Researcher: The target is a TlpA family protein disulfide reductase from an uncultured Campylobacter species. The site spans its N-terminal stretch, neighbouring strands, two helices and the loop between them. The binder is a nanobody, numbered sequentially along its chain.

Target: ERTLKIEGNDKPLVLFFYTSGCGACKAQVPALNELQASGNALVIGVLGDGKGLEADAAVAREKGIKFPSVSGANSVKYFETIVGGIFGTPTSVIYDKNGKAVKKLIGLYPKSAFETQLKLMN

Starting nanobody: QVQLVESGGGLVQAGGSLRLSCAASGFTFSLSSFHWYRQAPGKEREWVAAIFILFGLTHYADSVKGRFTISRDNAKNTVYLQMNSLKPEDTAVYYCNVEPFFGARAQYDYWGQGTQVTVSS

Co-folded model of the target and the binder:
């Protein structure tokens, strides 16, 4: 629906929606860390139950997250709205290089599921 | 050190316009969101608008949609709030707030000192 264009960026984007007490979210993190490190996609986390940036950084540390996240209530509400709602975590929304949403993965997925979507884009 | 310098407040008649600026330094501008809040005397602080610098994406409180526009100038590390069709109800101290994106390291948001906007009838 809405595009998420980044000035000067032509990489796909993955928005990763998670919460603090979510074990499946923690299990998803290694695949997303690898995607970010490879340079094949930009990964941005959206922490749905943030308690303030200091506490939220501790959540990211506990889950082993190596990509940037947002957690402010207004920011989270905005991202949840533009992806058409989040009804469970983890949820990953994949955008192509033109900022169009191409896939919404609800639940835990292997890295290969993300790689398949990235290959289909080019 | 992080600094947020707000400017552009003042006295304006109802129906008029003002442009607020928030000049930022001391952090990675692109990996942040900027917010405007306002607080009228005797009221709680109210969120007004936000921009995600990386995306240029904006969103607004219902009370200001269509009248206010938040924008950015990446070259100047500056965020603006263009306020049109001002009403006496918009009278408040306006605060710039930056929320850096966070990772595993401790991170903090930052606030400017505020700038007064007064809208007279």
């Amino acid at each position: 629906e809405r595009t998420l264009k980044i000035e000067g960026n032509d990489k796909p984007l993955v928005l990763f929606f998670y919460t603090s007490g979510c074990g499946a979210c923690k299990a998803q993190v290694p695949a997303l860390n690898e995607l970010q490190a490879s340079g094949n996609a930009l990964v941005i986390g959206v922490l749905g139950d943030g308690k303030g940036l200091e506490a939220d950084a501790a959540v990211a540390r506990e889950k082993g997250i190596k990509f940037p996240s947002v957690s402010g209530a207004n920011s989270v509400k905005y991202f949840e709205t533009i992806v058409g709602g989040i009804f469970g975590t983890p949820t990953s929304v994949i955008y192509d290089k033109n900022g169009k949403a191409v896939k919404k993965l609800i639940g835990l997925y292997p890295k290969s599921a993300f790689e398949t979507q990235l290959k289909l884009m080019n | 050190q992080v600094q947020l310098v707000e400017s552009g407040g003042g006295l304006v008649q109802a129906g008029g316009s003002l442009r607020l600026s928030c000049a930022a330094s001391g952090f990675t501008f692109s990996l942040s969101s900027f917010h405007w809040y306002r607080q009228a005397p005797g009221k709680e602080r109210e969120w007004v608008a936000a921009i995600f610098i990386l995306f240029g994406l904006t969103h607004y409180a219902d009370s200001v949609k269509g009248r206010f526009t938040i924008s950015r100038d990446n070259a100047k590390n500056t965020v603006y709030l263009q306020m049109n069709s001002l009403k006496p109800e918009d009278t408040a101290v306006y605060y710039c707030n930056v929320e850096p994106f966070f990772g595993a390291r401790a991170q903090y948001d930052y606030w400017g000192q505020g700038t007064q906007v007064t809208v007279s009838s």

Modeller: Every structure and binding change here is computed, with nothing measured in the lab. Mutations are always in the nanobody, and the residues they contact are the target's.

Researcher: In CDR3, Phe101 rests on Ile44, Pro68 and Val70. Phe102 lies among Leu47, Leu53, Asp56, Ala57, Ala60 and Ser69 to Ser71, with a backbone hydrogen bond to Ser69. Is predicted binding diminished in Phe101Thr+Phe102Thr?

Modeller: Yes, greatly, and no reliable placement emerges. Two small, polar threonines probably cannot cover the surface the rings did.

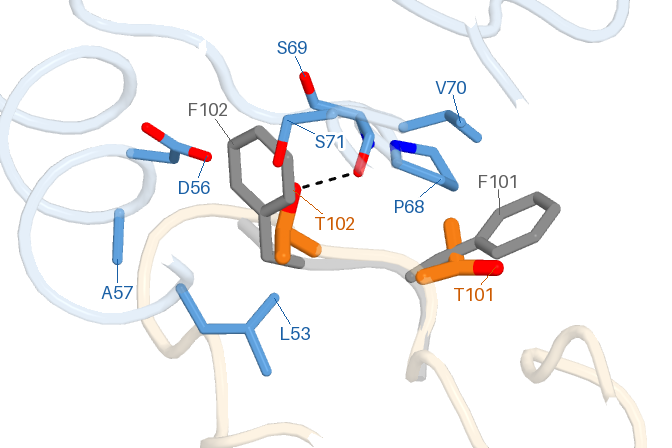
Phe101Thr+Phe102Thr near target Leu53, Pro68 and Val70, with old side chains gray, new ones orange and target residues blue. In every panel, a dashed line is a polar contact in that particular model; the text goes by what most predictions agree on, which may be fewer bonds.

Researcher: CDR2's Leu57 contacts Leu4 and Tyr78. In CDR3, Ala104 touches Arg61 and bonds to it through the backbone, while Asp109 grazes Leu53. Is Leu57Ser+Ala104Gly+Asp109Ser a predicted upgrade or downgrade?

Modeller: An upgrade, and it becomes the running best. Ser57 hydrogen-bonds to Tyr78, Gly104 keeps the Arg61 bond, and Ser109 still grazes Leu53, though nanobody Gln107 loses a backbone bond to Glu54. Pairing serine's hydroxyl with the tyrosine may help, but no mutation is isolated.

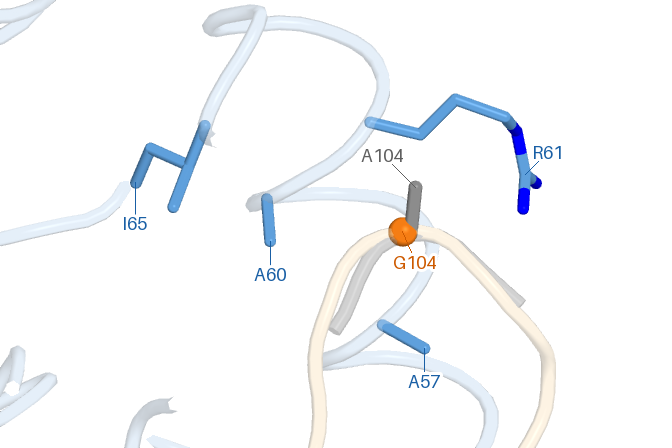
Ala104Gly beside target Ala60 and Arg61.

Researcher: Phe102 lies against the Leu53 helix, and Gly104 bonds to Arg61. Is the nanobody predicted to bind worse after Phe102Leu+Gly104Gln?

Modeller: Yes, far worse. Leu102 keeps the Ser69 bond but loses Leu47, Ala60, Val70 and Ser71, and Gln104 holds no stable contact. Thinner packing and the lost Arg61 bond could both contribute.

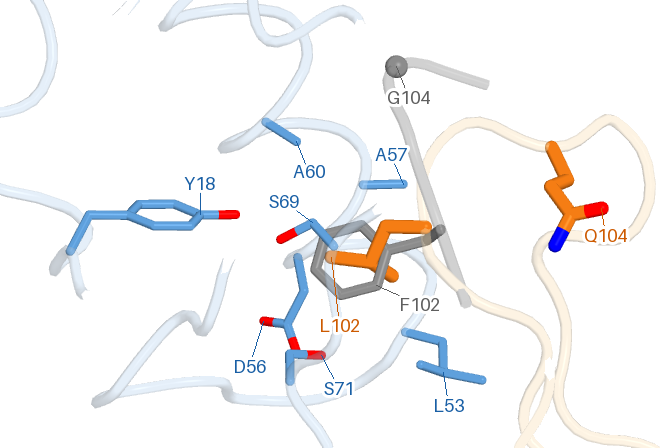
Phe102Leu+Gly104Gln with target Leu53, Ala57 and Ser69.

Researcher: CDR2's Leu54 leans on Ile6, and Phe102 sits between helix and loop. Does Leu54Val+Phe102Tyr diminish modelled binding?

Modeller: Yes, severely, leaving the pose uncertain. Valine may fall short of Ile6, or tyrosine's added hydroxyl may fit poorly in that hollow.

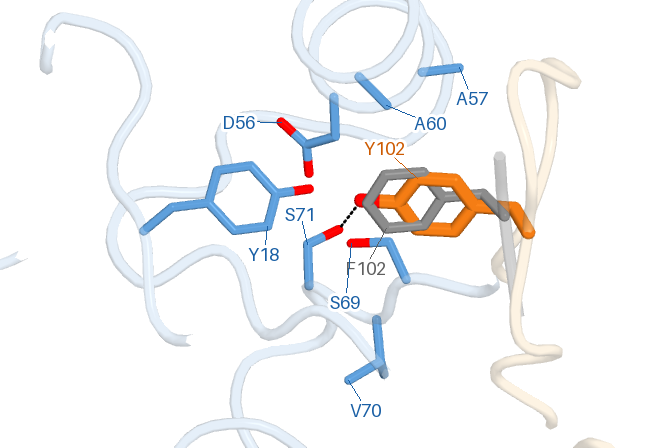
Phe102Tyr near target Tyr18, Asp56 and Ser69.

Researcher: Also in CDR2, Phe52 contacts Ser75, Tyr78 and Phe79, while Phe55 nestles among Leu4, Ile6, Leu13, Ile44 and Phe79. Is Phe52Ile+Phe55Tyr an expected upgrade or downgrade?

Modeller: A large downgrade, with no dependable docking. Isoleucine gives up a flat ring beside target aromatics, and tyrosine would bring a hydroxyl into a greasy pocket. Either could be costly.

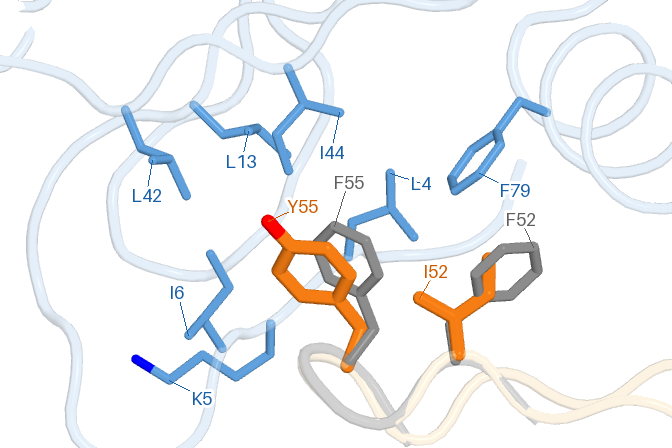
Phe52Ile+Phe55Tyr laid onto the earlier pose, near target Ile6, Leu13 and Phe79.

Researcher: Phe52 meets Tyr78 and Phe79, and CDR3's Glu99 brushes Gly72 and Ser75. Does Phe52Ser+Glu99Leu make a worse predicted binder?

Modeller: Yes, much worse, and its position is unresolved. Serine would probably leave the aromatics uncovered, and leucine's side chain cannot hydrogen-bond to the polar groups nearby.

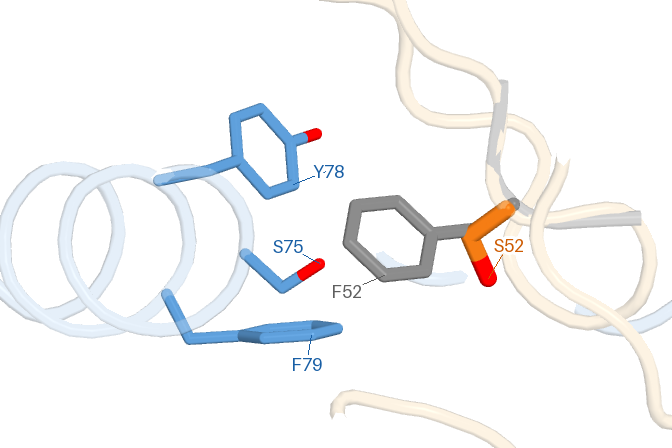
Phe52Ser laid onto the earlier pose, by target Ser75, Tyr78 and Phe79.

Researcher: CDR2's His59 contacts Asn74 and Tyr78, and Ser109 skims Leu53. Is computed binding diminished in His59Tyr+Ser109Asp?

Modeller: No, it is enhanced, and this mutant becomes the running best. Tyr59 lies against Lys77 and Tyr78, while the restored Asp109 still only skims Leu53. Nanobody Glu99 gains hydrogen bonds to Ser75 and the backbones of Ser71 and Gly72. The larger ring may seat CDR2 better along the helix, though its share is uncertain.

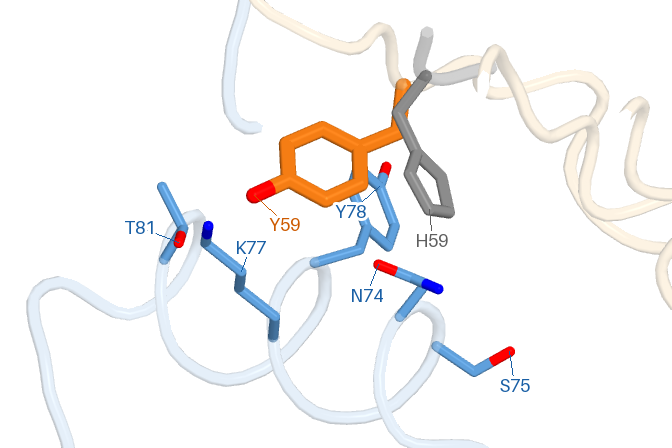
His59Tyr against target Asn74, Lys77 and Tyr78.

Researcher: In CDR3, Pro100 lightly touches Leu53, and Gly103 brushes Ala57, Ala60 and Phe67. Is Pro100Trp+Gly103Leu an upgrade or a downgrade in the predictions?

Modeller: A steep downgrade, without a trustworthy pose. Such light contacts don't explain it. Proline's rigidity and glycine's freedom may shape the loop, or the larger side chains may lack room.

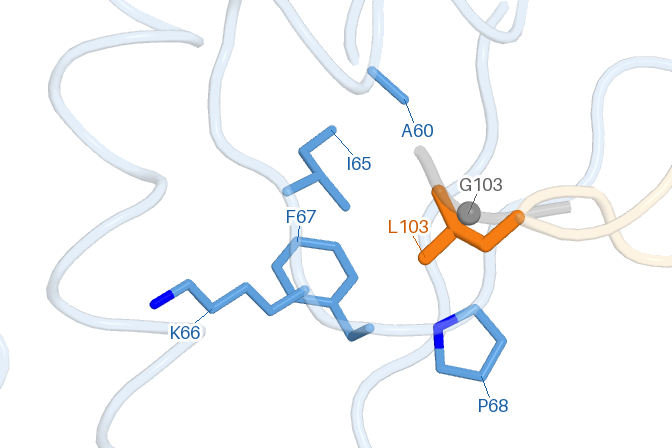
Gly103Leu near target Ala60, Phe67 and Pro68.

Researcher: CDR1's His35 grazes Asn74 and Ser75, and Tyr59 rests on Lys77 and Tyr78. Is binding expected to be worse after His35Leu+Tyr59Val?

Modeller: Yes, far worse, with no clear binding position. Valine probably lacks the ring's reach, and leucine removes a polar group near polar target residues.

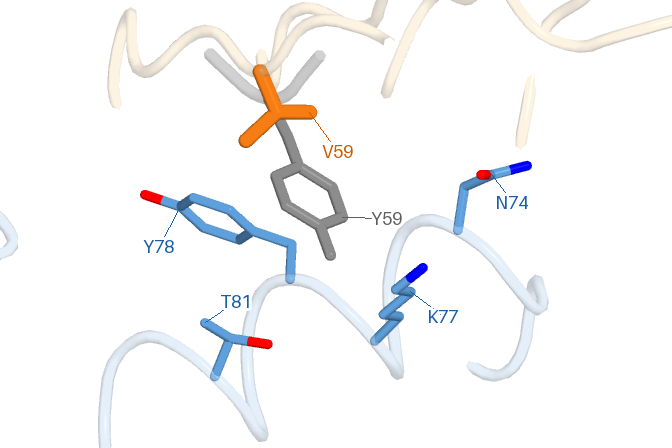
Tyr59Val beside target Lys77 and Tyr78.

Researcher: Phe101 covers Ile44, Pro68 and Val70, and Phe102 spans the hollow from Leu53 to Ser69. Is predicted binding diminished in Phe101Trp+Phe102Gln?

Modeller: No, it is about the same, and the running best stays. Trp101 contacts Ile44, Val70 and now Phe79, while Gln102 merely grazes Pro68 and Ser69. Nanobody Leu31 gains contact with Pro68 and nanobody Ser33 bonds to Ser75, as Gln107 and Tyr108 lose contacts with target Glu54. These gains may offset the lost ring, so Phe102 is replaceable in at least this setting.

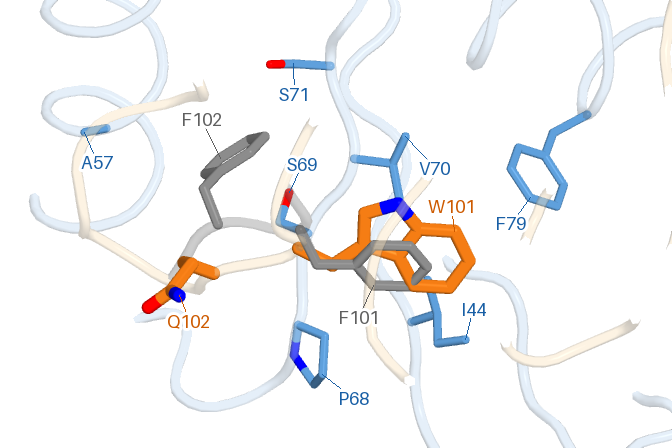
Phe101Trp+Phe102Gln with target Ile44, Val70 and Phe79.

Researcher: CDR2's Thr58 just reaches Tyr78, and Gly103 skims Ala57, Ala60 and Phe67. Is Thr58Asn+Gly103Val a modelled upgrade or downgrade?

Modeller: A downgrade. Asn58 has no lasting contact, while Val103 presses on Lys66, Phe67 and Pro68. Nanobody Tyr59 trades Lys77 for Asn74 and Ser75, Phe55 loses target Ile44, and Glu99 loses its bond to target Ser71. Added bulk may nudge the whole nanobody, so new contacts need not mean a better fit.

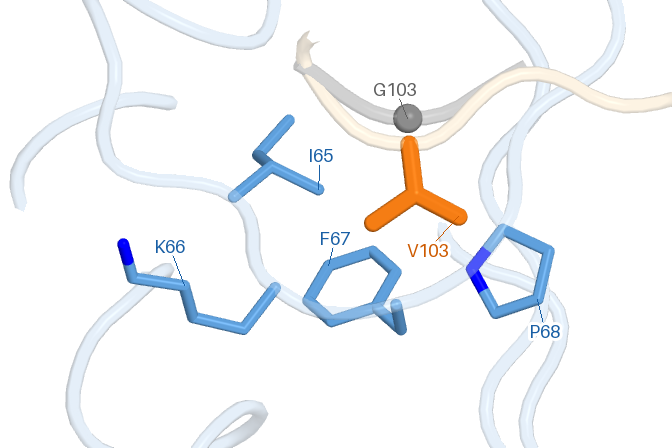
Gly103Val against target Lys66, Phe67 and Pro68.

Researcher: Phe102 occupies its hollow, Arg105 brushes Ala57 and Arg61, and Tyr108 contacts Glu54. Does Phe102Thr+Arg105Tyr+Tyr108Phe give a worse computed binder?

Modeller: Yes, much worse, and it cannot be placed reliably. Threonine probably leaves the hollow underfilled with nothing to compensate, and Phe108 has no hydroxyl to offer Glu54. Tyr105's part is unclear.

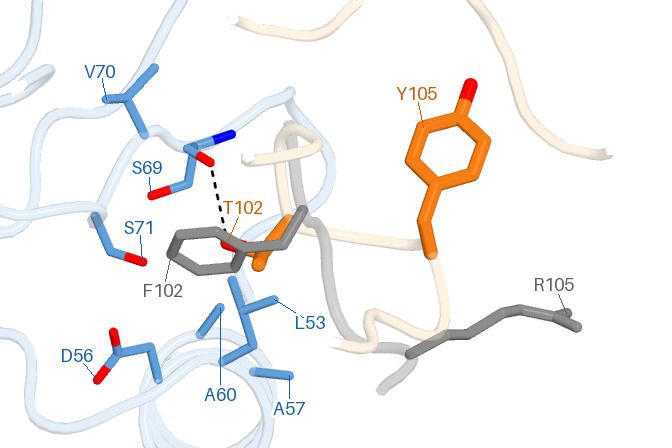
Phe102Thr+Arg105Tyr near target Leu53, Ala57 and Ser69.

Researcher: Phe55 sits among Leu4, Ile6, Leu13, Ile44 and Phe79, and Arg105 skims Ala57 and Arg61. Does Phe55Tyr+Arg105Ser diminish expected binding?

Modeller: Yes, sharply, with no settled pose. Both mutants carrying Tyr55 fare this way, suggesting the pocket dislikes a buried hydroxyl, though neither tests it alone.

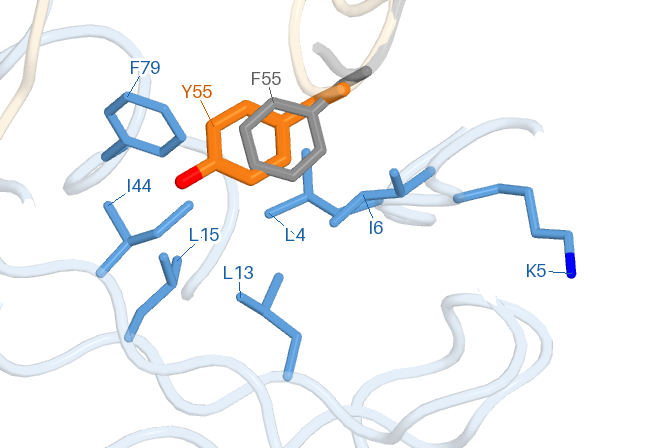
Phe55Tyr laid onto the earlier pose, among target Leu4, Ile6, Leu13 and Ile44.

Researcher: Phe52 contacts Ser75, Tyr78 and Phe79, and CDR3's Ala106 grazes Glu54 and Ala57. Is Phe52Ile+Ala106Val a predicted upgrade or downgrade?

Modeller: A large downgrade. Ile52 keeps the aromatics but loses Ser75, while Val106 grazes the same partners as before. Nanobody Tyr59 again shifts from Lys77 toward Asn74 and Ser75, and the target's Ile44 and Ser71 lose their links to Phe55 and Glu99. The flat ring at 52 may help position its neighbours.

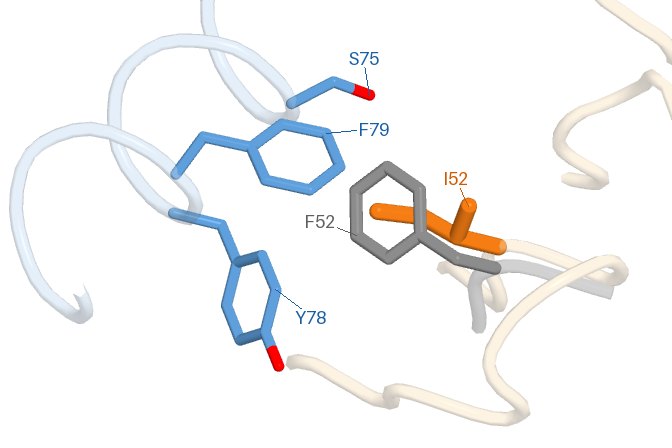
Phe52Ile beside target Ser75, Tyr78 and Phe79.

Researcher: Pro100 brushes Leu53. Gln107 contacts Leu53 and, in the running best, again has its backbone bond to Glu54. Is modelled binding worse after Pro100Leu+Gln107Arg?

Modeller: Yes, far worse. Leu100 makes no persistent contact, and Arg107 only grazes Glu54 despite their opposite charges. Nanobody Tyr37 bonds to Asn74 and Tyr108 reaches target Leu53 and Ala57, but Gly104 loses its bond to target Arg61. The loop probably rearranges, perhaps for lack of proline.

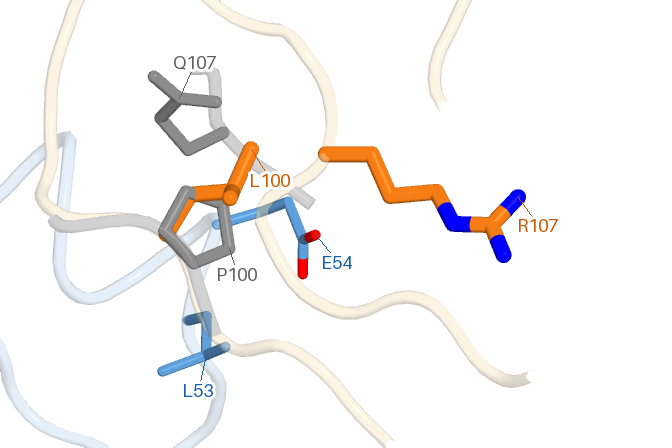
Pro100Leu+Gln107Arg near target Leu53 and Glu54.

Researcher: Phe55 fills the pocket by Ile6 and Ile44, and Phe102 the hollow by Leu53 and Ser69. Is computed binding diminished in Phe55Leu+Phe102Ser?

Modeller: Yes, heavily, and no credible pose remains. Shrinking both side chains probably weakens CDR2's and CDR3's packing at once.

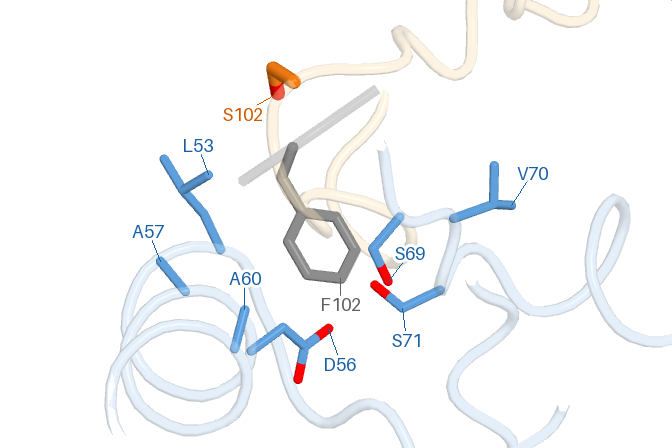
Phe102Ser near target Leu53, Asp56 and Val70.

Researcher: CDR1's Ser30 has no stable contact, and Leu54 rests on Ile6. Is Ser30Arg+Leu54Ile an expected upgrade or downgrade?

Modeller: An upgrade, making it the running best. Arg30 hydrogen-bonds to Glu7's backbone, and Ile54 keeps Ile6 while adding a backbone-to-backbone bond with Glu7. Nanobody Glu99 and Gln107 lose their bonds to target Ser71 and Glu54. Arginine's reach and isoleucine's liking for an extended backbone may together secure the N-terminal stretch.

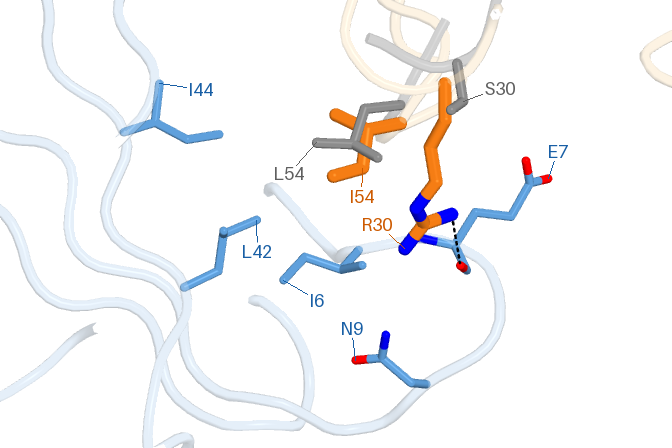
Ser30Arg+Leu54Ile beside target Ile6 and Glu7.

Researcher: Which design comes out best overall?

Modeller: That one, carrying Ser30Arg+Leu54Ile+Leu57Ser+His59Tyr+Ala104Gly. Its modelled interface is confident, and it is predicted to bind far better than the starting nanobody.

Final nanobody: QVQLVESGGGLVQAGGSLRLSCAASGFTFRLSSFHWYRQAPGKEREWVAAIFIIFGSTYYADSVKGRFTISRDNAKNTVYLQMNSLKPEDTAVYYCNVEPFFGGRAQYDYWGQGTQVTVSS

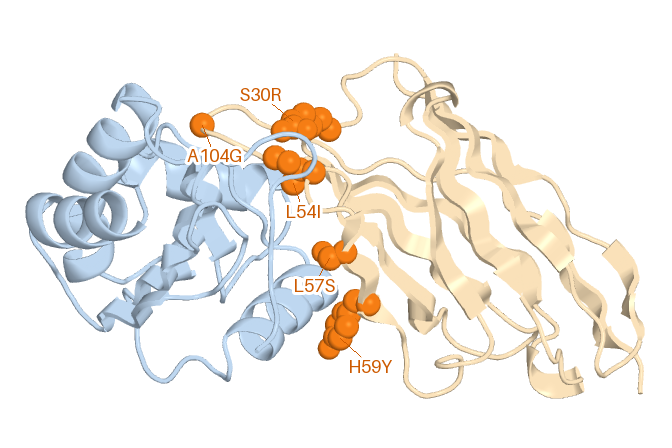
The whole final complex, with the target pale blue, the nanobody pale orange and side chains that differ from the start as orange spheres.

Researcher: What does this target want from a binder?

Modeller: The predictions favor an aromatic core: nanobody Phe55 in the pocket of Leu4, Ile6, Leu13, Ile44 and Phe79, Phe52 against Tyr78 and Phe79, Phe101 over Ile44 and Val70, and Phe102 between the Leu53 helix and Ser69. The Trp101 and Gln102 pairing is a roughly equal alternative.

Around that core, they favor a long hydrogen-bond donor at nanobody position 30 and isoleucine at 54 to engage Glu7's backbone, a small hydroxyl at 57 for Tyr78, and tyrosine at 59 along Lys77 and Tyr78. In CDR3, they favor Glu99 bonding to Gly72 and Ser75, Pro100 and Gly103 left intact, and a small residue at 104 whose backbone can reach Arg61.

They disfavor a hydroxyl on ring 55, shrinking the core rings without compensation, and adding bulk at 100, 103 or 104. Because every mutant combines mutations, each single-position preference remains an inference.